Student: A phenylalanine on one of the target's helices sits amid several hydrophobic side chains of the starting binder. The target is an orphan protein from Gammaproteobacteria, or possibly one domain of it.

Target sequence: MELYKQEFGQNFDLGFDFKDHPYLIDKSWHNDQCPSFYFKVGEQYYVLWVDYADVEQREEDTPRYVIVEAINEGTSELPEVYAGGGKIVFECEGYTDLKLFLACSQQSHVTH

Starting minibinder sequence: PVNLEELNLLMAWITKDGLYFFYRDKNGELIVFFAEFGEPPVLVPIEDAEERERLYEEGKEARR

Here is the predicted structure of the unmutated complex.
């Protein structure tokens, strides 16, 4: 069972199929407000926060998906990724917008 | 081709037509791409330097 389901419940709805985004690494923890995943753009780490679909269950008045800058205090082989105090670089309510952001952010080159 | 791995992502700004990406290169130059909604995603560079700065300021204000 996926880590975010272990930490937040087997019926937690991300709003997308986690398997479509294999570069997202689950770092969810039950003492946080909602599930979280880290990923890289180049050498910089980021954390995706995935809040509840139901606005009434959210602790913050923010969109469902929030991406913040993060710091790896571990190594590249054993990351310890923290998002505390990081700048928000993107936020959105719907998966359509999140999917576009993630797809574009994971491209290595722009050919034109 | 531009190597996105060498750029530092500053922010992304969603509009009704698509998504602007704002990067800083190693020399401190502002680099901007636009991706229209649709598949596959295609990043189109904004080549005009004054337009890049104007879009970045507009995007920052929209997020305030």
């Amino acid at each position: 069972m996926e880590l975010y389901k272990q930490e937040f419940g087997q019926n937690f709805d991300l709003g997308f199929d986690f398997k479509d985004h294999p570069y997202l690494i689950d770092k969810s923890w039950h003492n946080d407000q909602c599930p979280s995943f880290y990923f890289k753009v180049g050498e910089q780490y980021y954390v995706l926060w995935v809040d509840y679909a139901d606005v009434e269950q959210r602790e913050e008045d923010t969109p469902r998906y929030v991406i913040v800058e993060a710091i790896n205090e571990g190594t590249s082989e054993l990351p310890e990724v923290y998002a505390g105090g990081g700048k928000i670089v993107f936020e959105c309510e719907g998966y359509t917008d999140l999917k576009l952001f993630l797809a574009c952010s994971q491209q290595s080159h722009v050919t034109h | 081709p531009v190597n996105l791995e060498e750029l530092n992502l500053l922010m992304a700004w969603i509009t009704k037509d698509g998504l602007y990406f704002f990067y800083r290169d190693k020399n401190g130059e502002l680099i901007v791409f636009f991706a229209e909604f649709g598949e596959p995603p295609v990043l189109v560079p904004i080549e005009d330097a004054e337009e890049r700065e104007r879009l970045y300021e507009e995007g920052k204000e929209a997020r305030r």

How do the two fit together?

Tutor: That residue is the target's Phe101, and it meets the binder's Leu9, Ala12, Leu19 and Phe21. The binder's first strand forms backbone hydrogen bonds with the target's strand at Val89, and its opening loop does the same with the target's tail at Ser108 and Val110. Every structure and outcome here reflects how a prediction model sees the interface, and none is a laboratory measurement. Each mutant is made from the best design so far, the incumbent, and compared with it.

Student: What happens on changing leucine 19 to lysine, in the binder's second strand?

Tutor: The mutant is predicted to bind worse. Leu19 lies against the target's Phe90, Leu100 and Phe101, whereas the lysine version has no reliable pose. Burying a charge in that oily patch is probably costly.

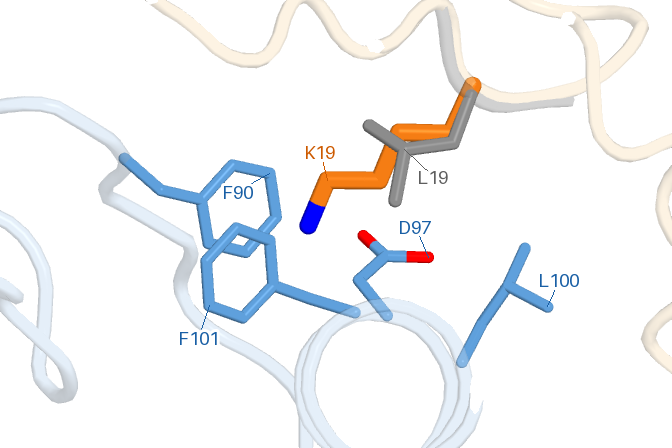
Leucine 19 to lysine, overlaid on the earlier pose near the target's Phe90, Leu100 and Phe101, with the old side chain gray, the new one orange and target residues blue. These views use one predicted model apiece and draw its polar contacts as dashes; a bond that most other predictions lack is treated as absent in the text.

Student: And leucine 9 to glutamine together with arginine 63 to leucine?

Tutor: That pair is predicted to be damaging. In the incumbent, Leu9 rests on the target's Tyr46 and Phe101, while Arg63, in the binder's helix, hydrogen-bonds to the backbone of the target's Ile88. Glutamine is more polar than leucine, and leucine's side chain cannot donate that bond. The mutant's placement is uncertain, and either mutation could be responsible.

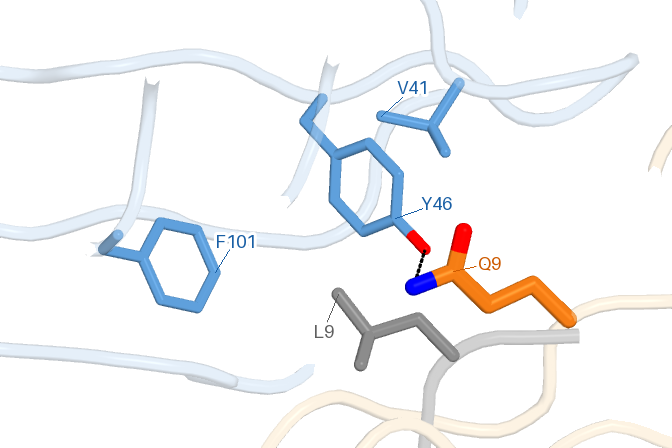
Leucine 9 to glutamine, beside the target's Val41, Tyr46 and Phe101.

Student: What about asparagine 3 to aspartate, in the opening loop?

Tutor: It is predicted to be tolerated, with about the same result as the incumbent. Asn3 leans on the target's His109, whereas aspartate only grazes His109 and Ser108. The binder's Glu5 also stops packing against Ser108. These peripheral contacts seem to matter little, and the incumbent stays.

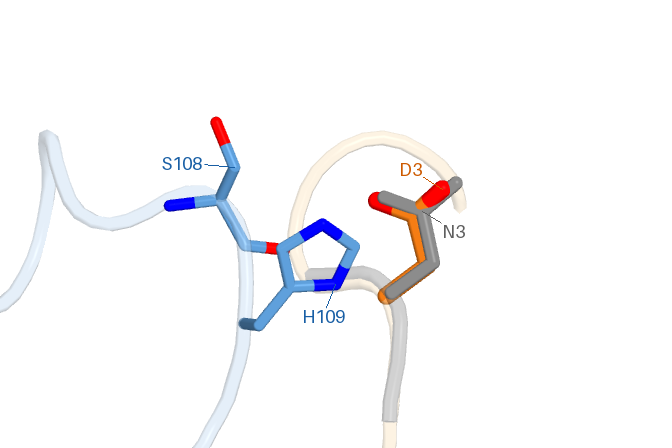
Asparagine 3 to aspartate, with the target's Ser108 and His109.

Student: How does leucine 19 to arginine fare?

Tutor: It is predicted to destabilize the complex. Leucine's fit against the target's Phe90, Leu100 and Phe101 gives way to an uncertain pose. As with lysine, a long, charged side chain seems ill suited to these nonpolar neighbours.

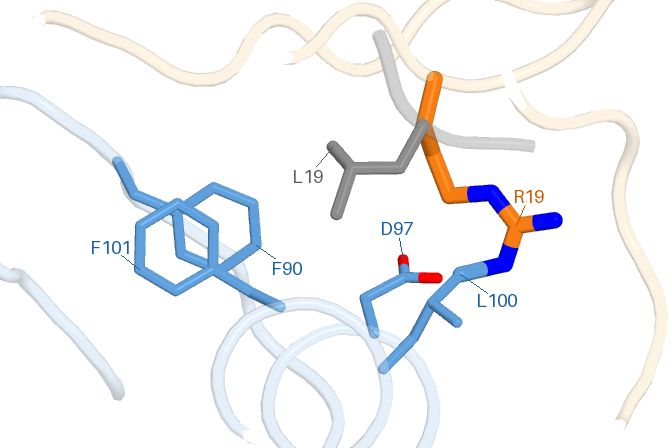
Leucine 19 to arginine, near the target's Phe90, Asp97, Leu100 and Phe101.

Student: And tryptophan 13 to phenylalanine, in the first strand?

Tutor: Predicted binding is essentially unchanged. Neither ring makes lasting contact with the target, so the interface probably has little to gain or lose. Trp13 remains.

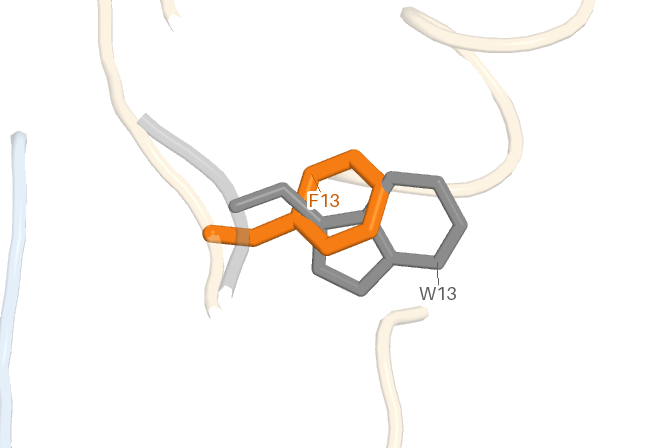
Tryptophan 13 to phenylalanine, with no target residue near enough to draw.

Student: What does methionine 11 to phenylalanine do in that same strand?

Tutor: This mutant is predicted to bind better and becomes the incumbent. Met11 only brushes the target's Val89, but Phe11 packs against it. The binder's Leu9 now reaches Val89 too, although Glu5 loses its packing on the target's Ser108. A broad, rigid ring plausibly covers the valine better than a flexible methionine does.

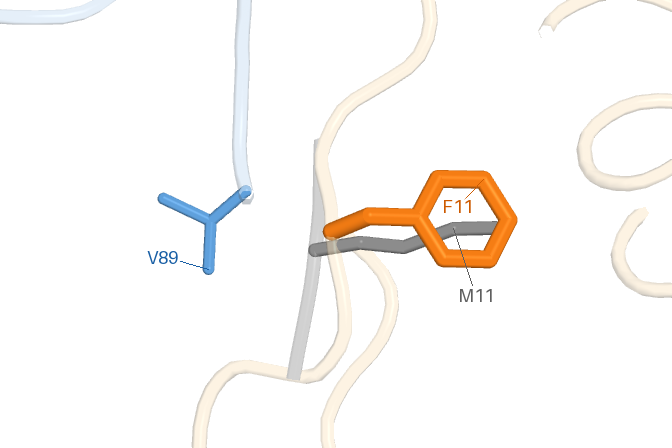
Methionine 11 to phenylalanine, next to the target's Val89.

Student: What comes of leucine 9 to tyrosine with alanine 12 to glycine?

Tutor: Together they are predicted to bind far worse. Leu9 fits against the target's Tyr46, Val89 and Phe101. Ala12 pairs its backbone with Val89 and touches Phe90 and Phe101. The mutant cannot be placed with confidence. Tyrosine may crowd its site, and glycine may loosen the strand while removing a useful methyl group, but their effects cannot be separated.

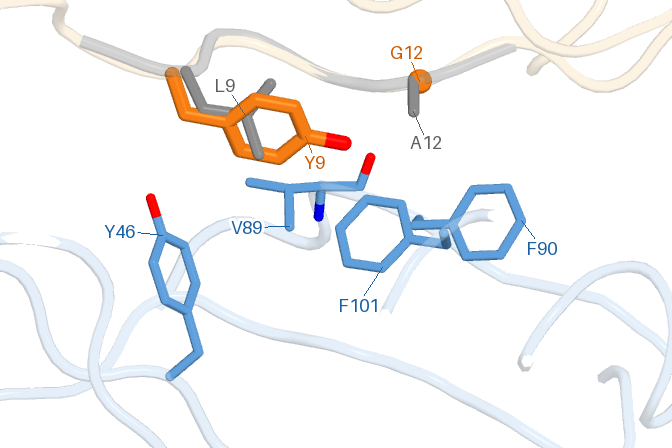
Leucine 9 to tyrosine and alanine 12 to glycine, overlaid on the earlier pose by the target's Tyr46, Val89, Phe90 and Phe101.

Student: And glutamate 5 to serine, back in the opening loop?

Tutor: The mutation is predicted to be tolerated, without a clear gain, so it is not kept. Glu5 touches the target's Gly42 and hydrogen-bonds to Ser108, while the shorter serine scarcely reaches either. Elsewhere, the binder's Ile14 picks up the target's Phe90 and Cys92. The hydrogen bond appears dispensable.

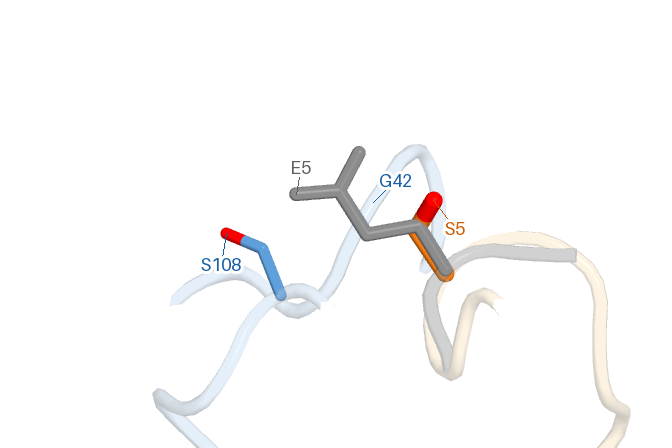
Glutamate 5 to serine, near the target's Gly42 and Ser108.

Student: How about glutamate 5 to lysine plus phenylalanine 11 to leucine?

Tutor: The combination is predicted to destabilize the complex. Lys5 still touches the target's Gly42 but lacks the bond to Ser108, and Leu11 hardly meets Val89. The binder's Leu9 also loses Val89, and Leu10 loses its backbone hydrogen bond to the target's Lys87. Losing the ring would fit the earlier result at position 11, though lysine may contribute as well.

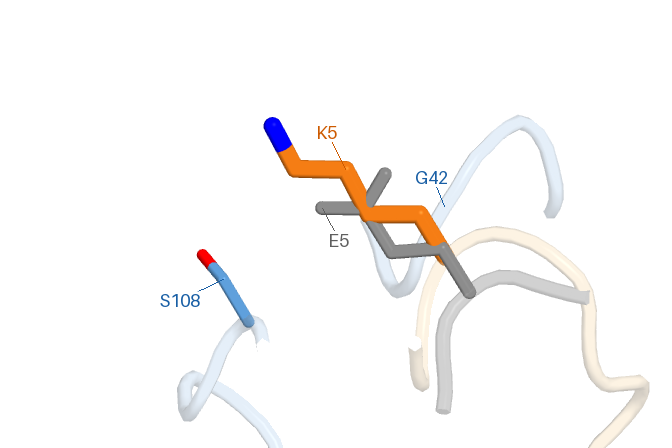
Glutamate 5 to lysine, alongside the target's Gly42 and Ser108.

Student: What happens with leucine 43 to aspartate, in the loop after the third strand?

Tutor: It is predicted to be severely damaging. Leu43 nestles against the target's Cys104 and Val110, while aspartate instead touches and hydrogen-bonds to His109. The binder's Val2 and Leu4 lose their backbone bonds to Val110 and Ser108, and Asn3 loses His109. The leucine seems to hold the target's tail where the opening loop can pair with it.

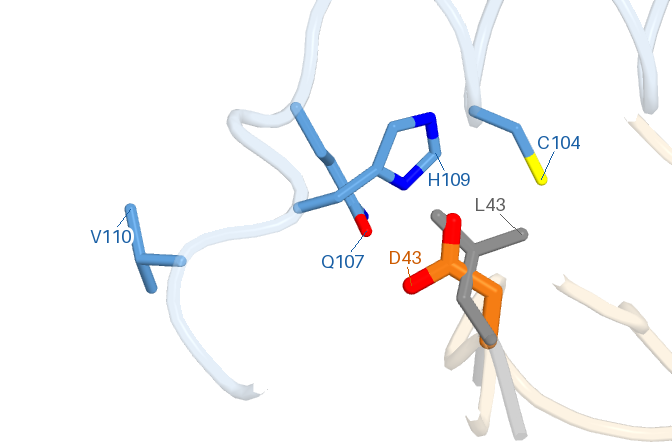
Leucine 43 to aspartate, with the target's Cys104, Gln107, His109 and Val110.

Student: And leucine 10 to tryptophan, in the first strand?

Tutor: That mutant is predicted to bind worse. Leu10 makes a backbone hydrogen bond to the target's Lys87, but Trp10 merely skims Lys87, Ile88 and Val89. The bulky ring may shift the strand out of bonding position without adding useful packing.

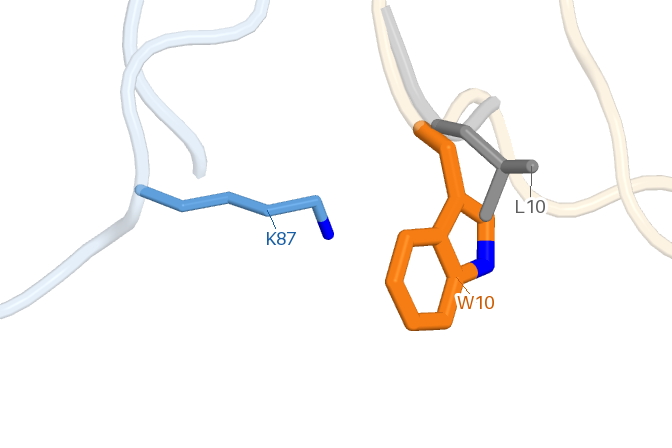
Leucine 10 to tryptophan, beside the target's Lys87.

Student: What about leucine 4 to phenylalanine with proline 41 to tyrosine, both in loops?

Tutor: They are predicted to destabilize the complex greatly. Leu4 lies against the target's Gln107 and Val110 and pairs its backbone with Ser108, while Pro41 has a backbone hydrogen bond with Gln107. No dependable pose emerges for the mutant. The larger rings might crowd the target's tail, or losing proline might relax its loop, so neither mutation can be singled out.

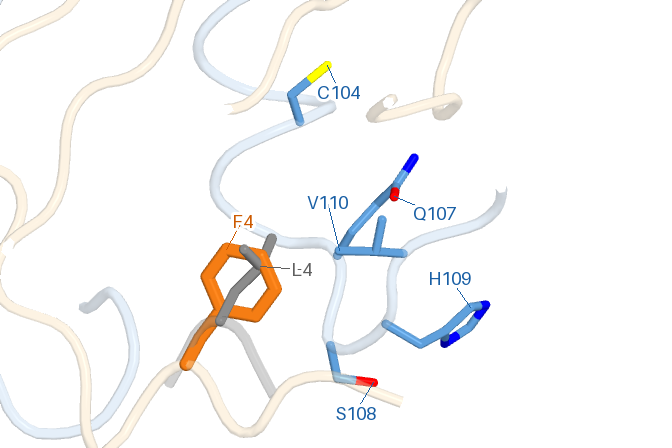
Leucine 4 to phenylalanine, among the target's Cys104, Gln107, Ser108, His109 and Val110.

Student: How does leucine 19 to isoleucine turn out?

Tutor: It is predicted to be advantageous, and the new incumbent carries Ile19 along with Phe11. Isoleucine keeps leucine's contacts with the target's Phe90, Leu100 and Phe101 and adds Asp97. The binder's Ile14 gains the target's Phe90 and Cys92, and Pro41 gains Ala103. Unlike lysine and arginine, isoleucine keeps the patch nonpolar, and its branching near the backbone suits a strand, which may explain the closer fit.

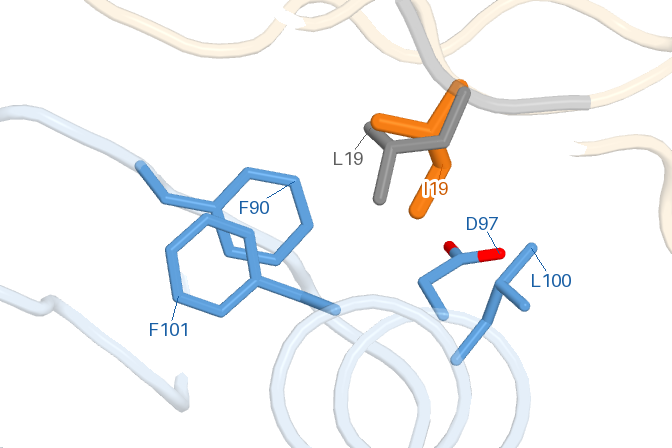
Leucine 19 to isoleucine, against the target's Phe90, Asp97, Leu100 and Phe101.

Student: And alanine 12 to phenylalanine together with phenylalanine 21 to alanine?

Tutor: This exchange is predicted to bind much worse. Ala12 sits against the target's Phe90 and Phe101, its backbone bonded to Val89, while Phe21, on the second strand, covers Phe101 and Cys104. The mutant's pose is unresolved. A ring at position 12 may not fit, and alanine at 21 may leave a hollow. Either or both could account for the loss.

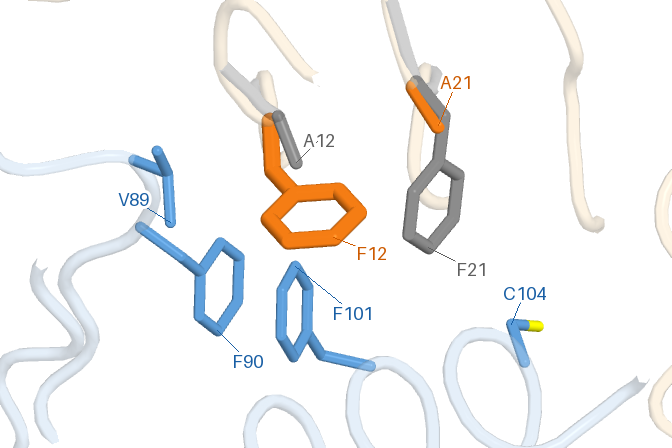
Alanine 12 to phenylalanine and phenylalanine 21 to alanine, overlaid on the earlier pose near the target's Val89, Phe90, Phe101 and Cys104.

Student: What does leucine 43 to tyrosine do?

Tutor: It is predicted to be highly damaging. Where leucine settles against the target's Cys104 and Val110, tyrosine yields no trustworthy arrangement. Taken with aspartate, this suggests a spot that needs a nonpolar side chain of moderate size.

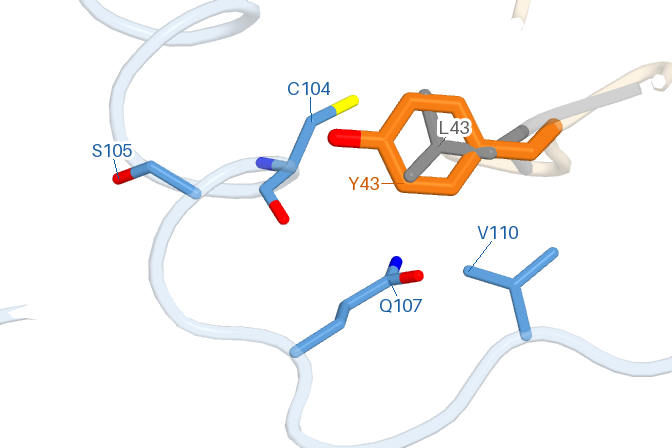
Leucine 43 to tyrosine, near the target's Cys104, Ser105, Gln107 and Val110.

Student: And alanine 35 to isoleucine, in the third strand?

Tutor: The mutant is predicted to bind far worse. Ala35 touches the target's Leu100, and with isoleucine the binder's position becomes uncertain. Both side chains are nonpolar, so lack of room is the likely cause.

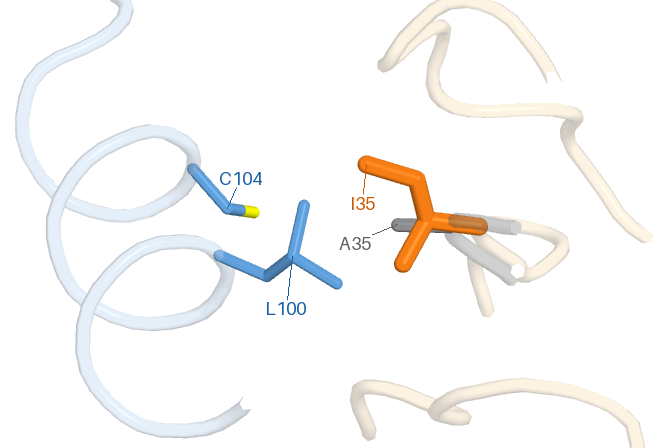
Alanine 35 to isoleucine, by the target's Leu100 and Cys104.

Student: What about proline 1 to aspartate with isoleucine 14 to serine?

Tutor: The pair is predicted to stabilize the complex greatly, and this mutant takes over as incumbent. Pro1 just grazes the target's Val110, and Asp1 lies similarly lightly along His109 through His112. In the first strand, Ile14 packs against the target's Phe90, Cys92 and Asp97. Ser14 keeps Phe90, gives up Cys92 and hydrogen-bonds to Asp97, while the binder's Phe37 gains the target's Thr96. A hydroxyl is a natural partner for a carboxylate, which could explain the gain, but neither mutation appears alone, so the credit stays with the pair.

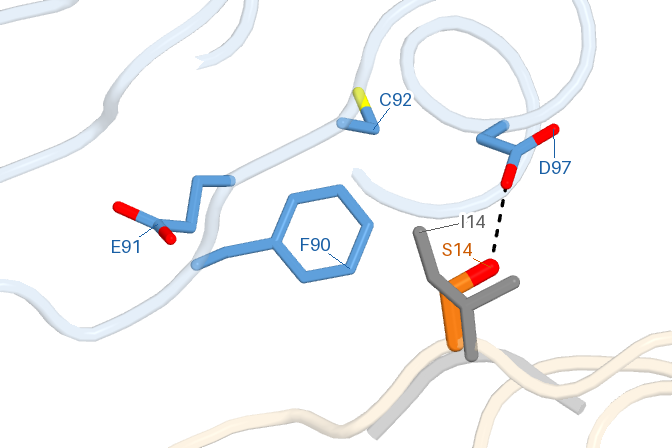
Isoleucine 14 to serine, with the target's Phe90, Glu91, Cys92 and Asp97.

Student: And alanine 35 to glutamate?

Tutor: It is predicted to destabilize the complex sharply. Glutamate still touches the target's Leu100, as alanine does, but the binder's Pro41 loses Ala103. That small change in contacts hardly explains so large a drop. Since isoleucine also fares badly, space is probably tight, and a charge beside leucine may add to the cost.

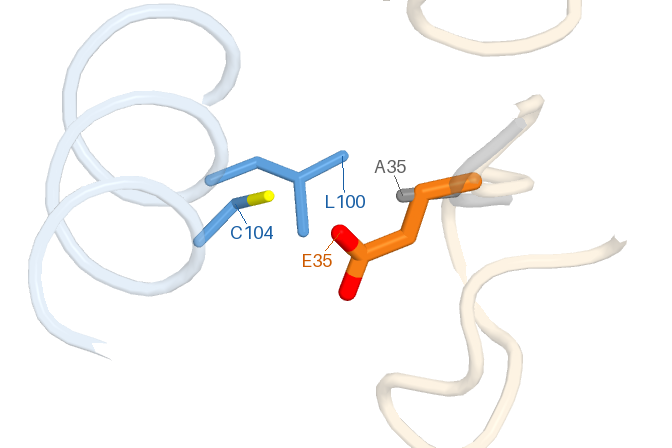
Alanine 35 to glutamate, near the target's Leu100 and Cys104.

Student: Which design comes out best overall?

Tutor: The one combining proline 1 to aspartate, methionine 11 to phenylalanine, isoleucine 14 to serine and leucine 19 to isoleucine. It is predicted to bind far better than the starting design, and its interface is modelled with confidence.

Final sequence: DVNLEELNLLFAWSTKDGIYFFYRDKNGELIVFFAEFGEPPVLVPIEDAEERERLYEEGKEARR

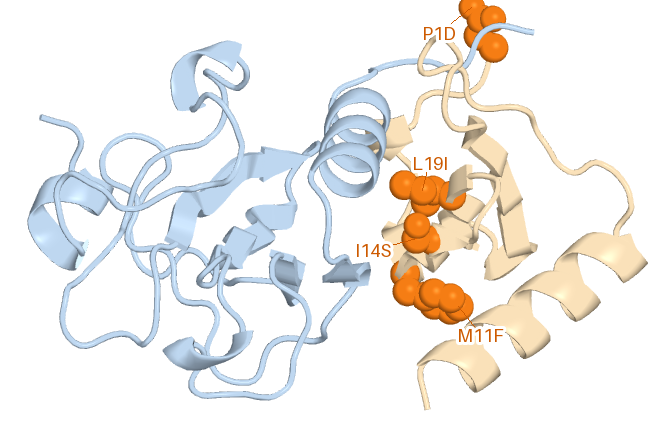
The whole final complex, with the target pale blue, the binder pale orange and the side chains that differ from the start as orange spheres.

Student: So what does this target want from a binder?

Tutor: The predictions favor a closely fitted nonpolar surface over the target's Phe90, Leu100, Phe101 and Cys104, flanked by backbone hydrogen bonds to its Lys87, Val89 and tail. On the binder, that means isoleucine at 19, a side chain as small as alanine at 35, leucine at 43 against the target's Cys104 and Val110, and phenylalanine at 11 over its Val89. Serine at 14, facing the target's Asp97, is favored in company with aspartate at 1.

The binder's Leu4, Leu9, Ala12, Phe21, Pro41 and Arg63 also line the interface and look worth keeping, though that evidence comes only from paired mutations. Positions 3, 5 and 13 each accept a substitution with little predicted effect. The predictions argue against positive charge at 19, aspartate or tyrosine at 43, added bulk at 35 and tryptophan at 10. Even on the hydrophobic face, they favor side chains that fit the available space and leave the backbone pairing intact.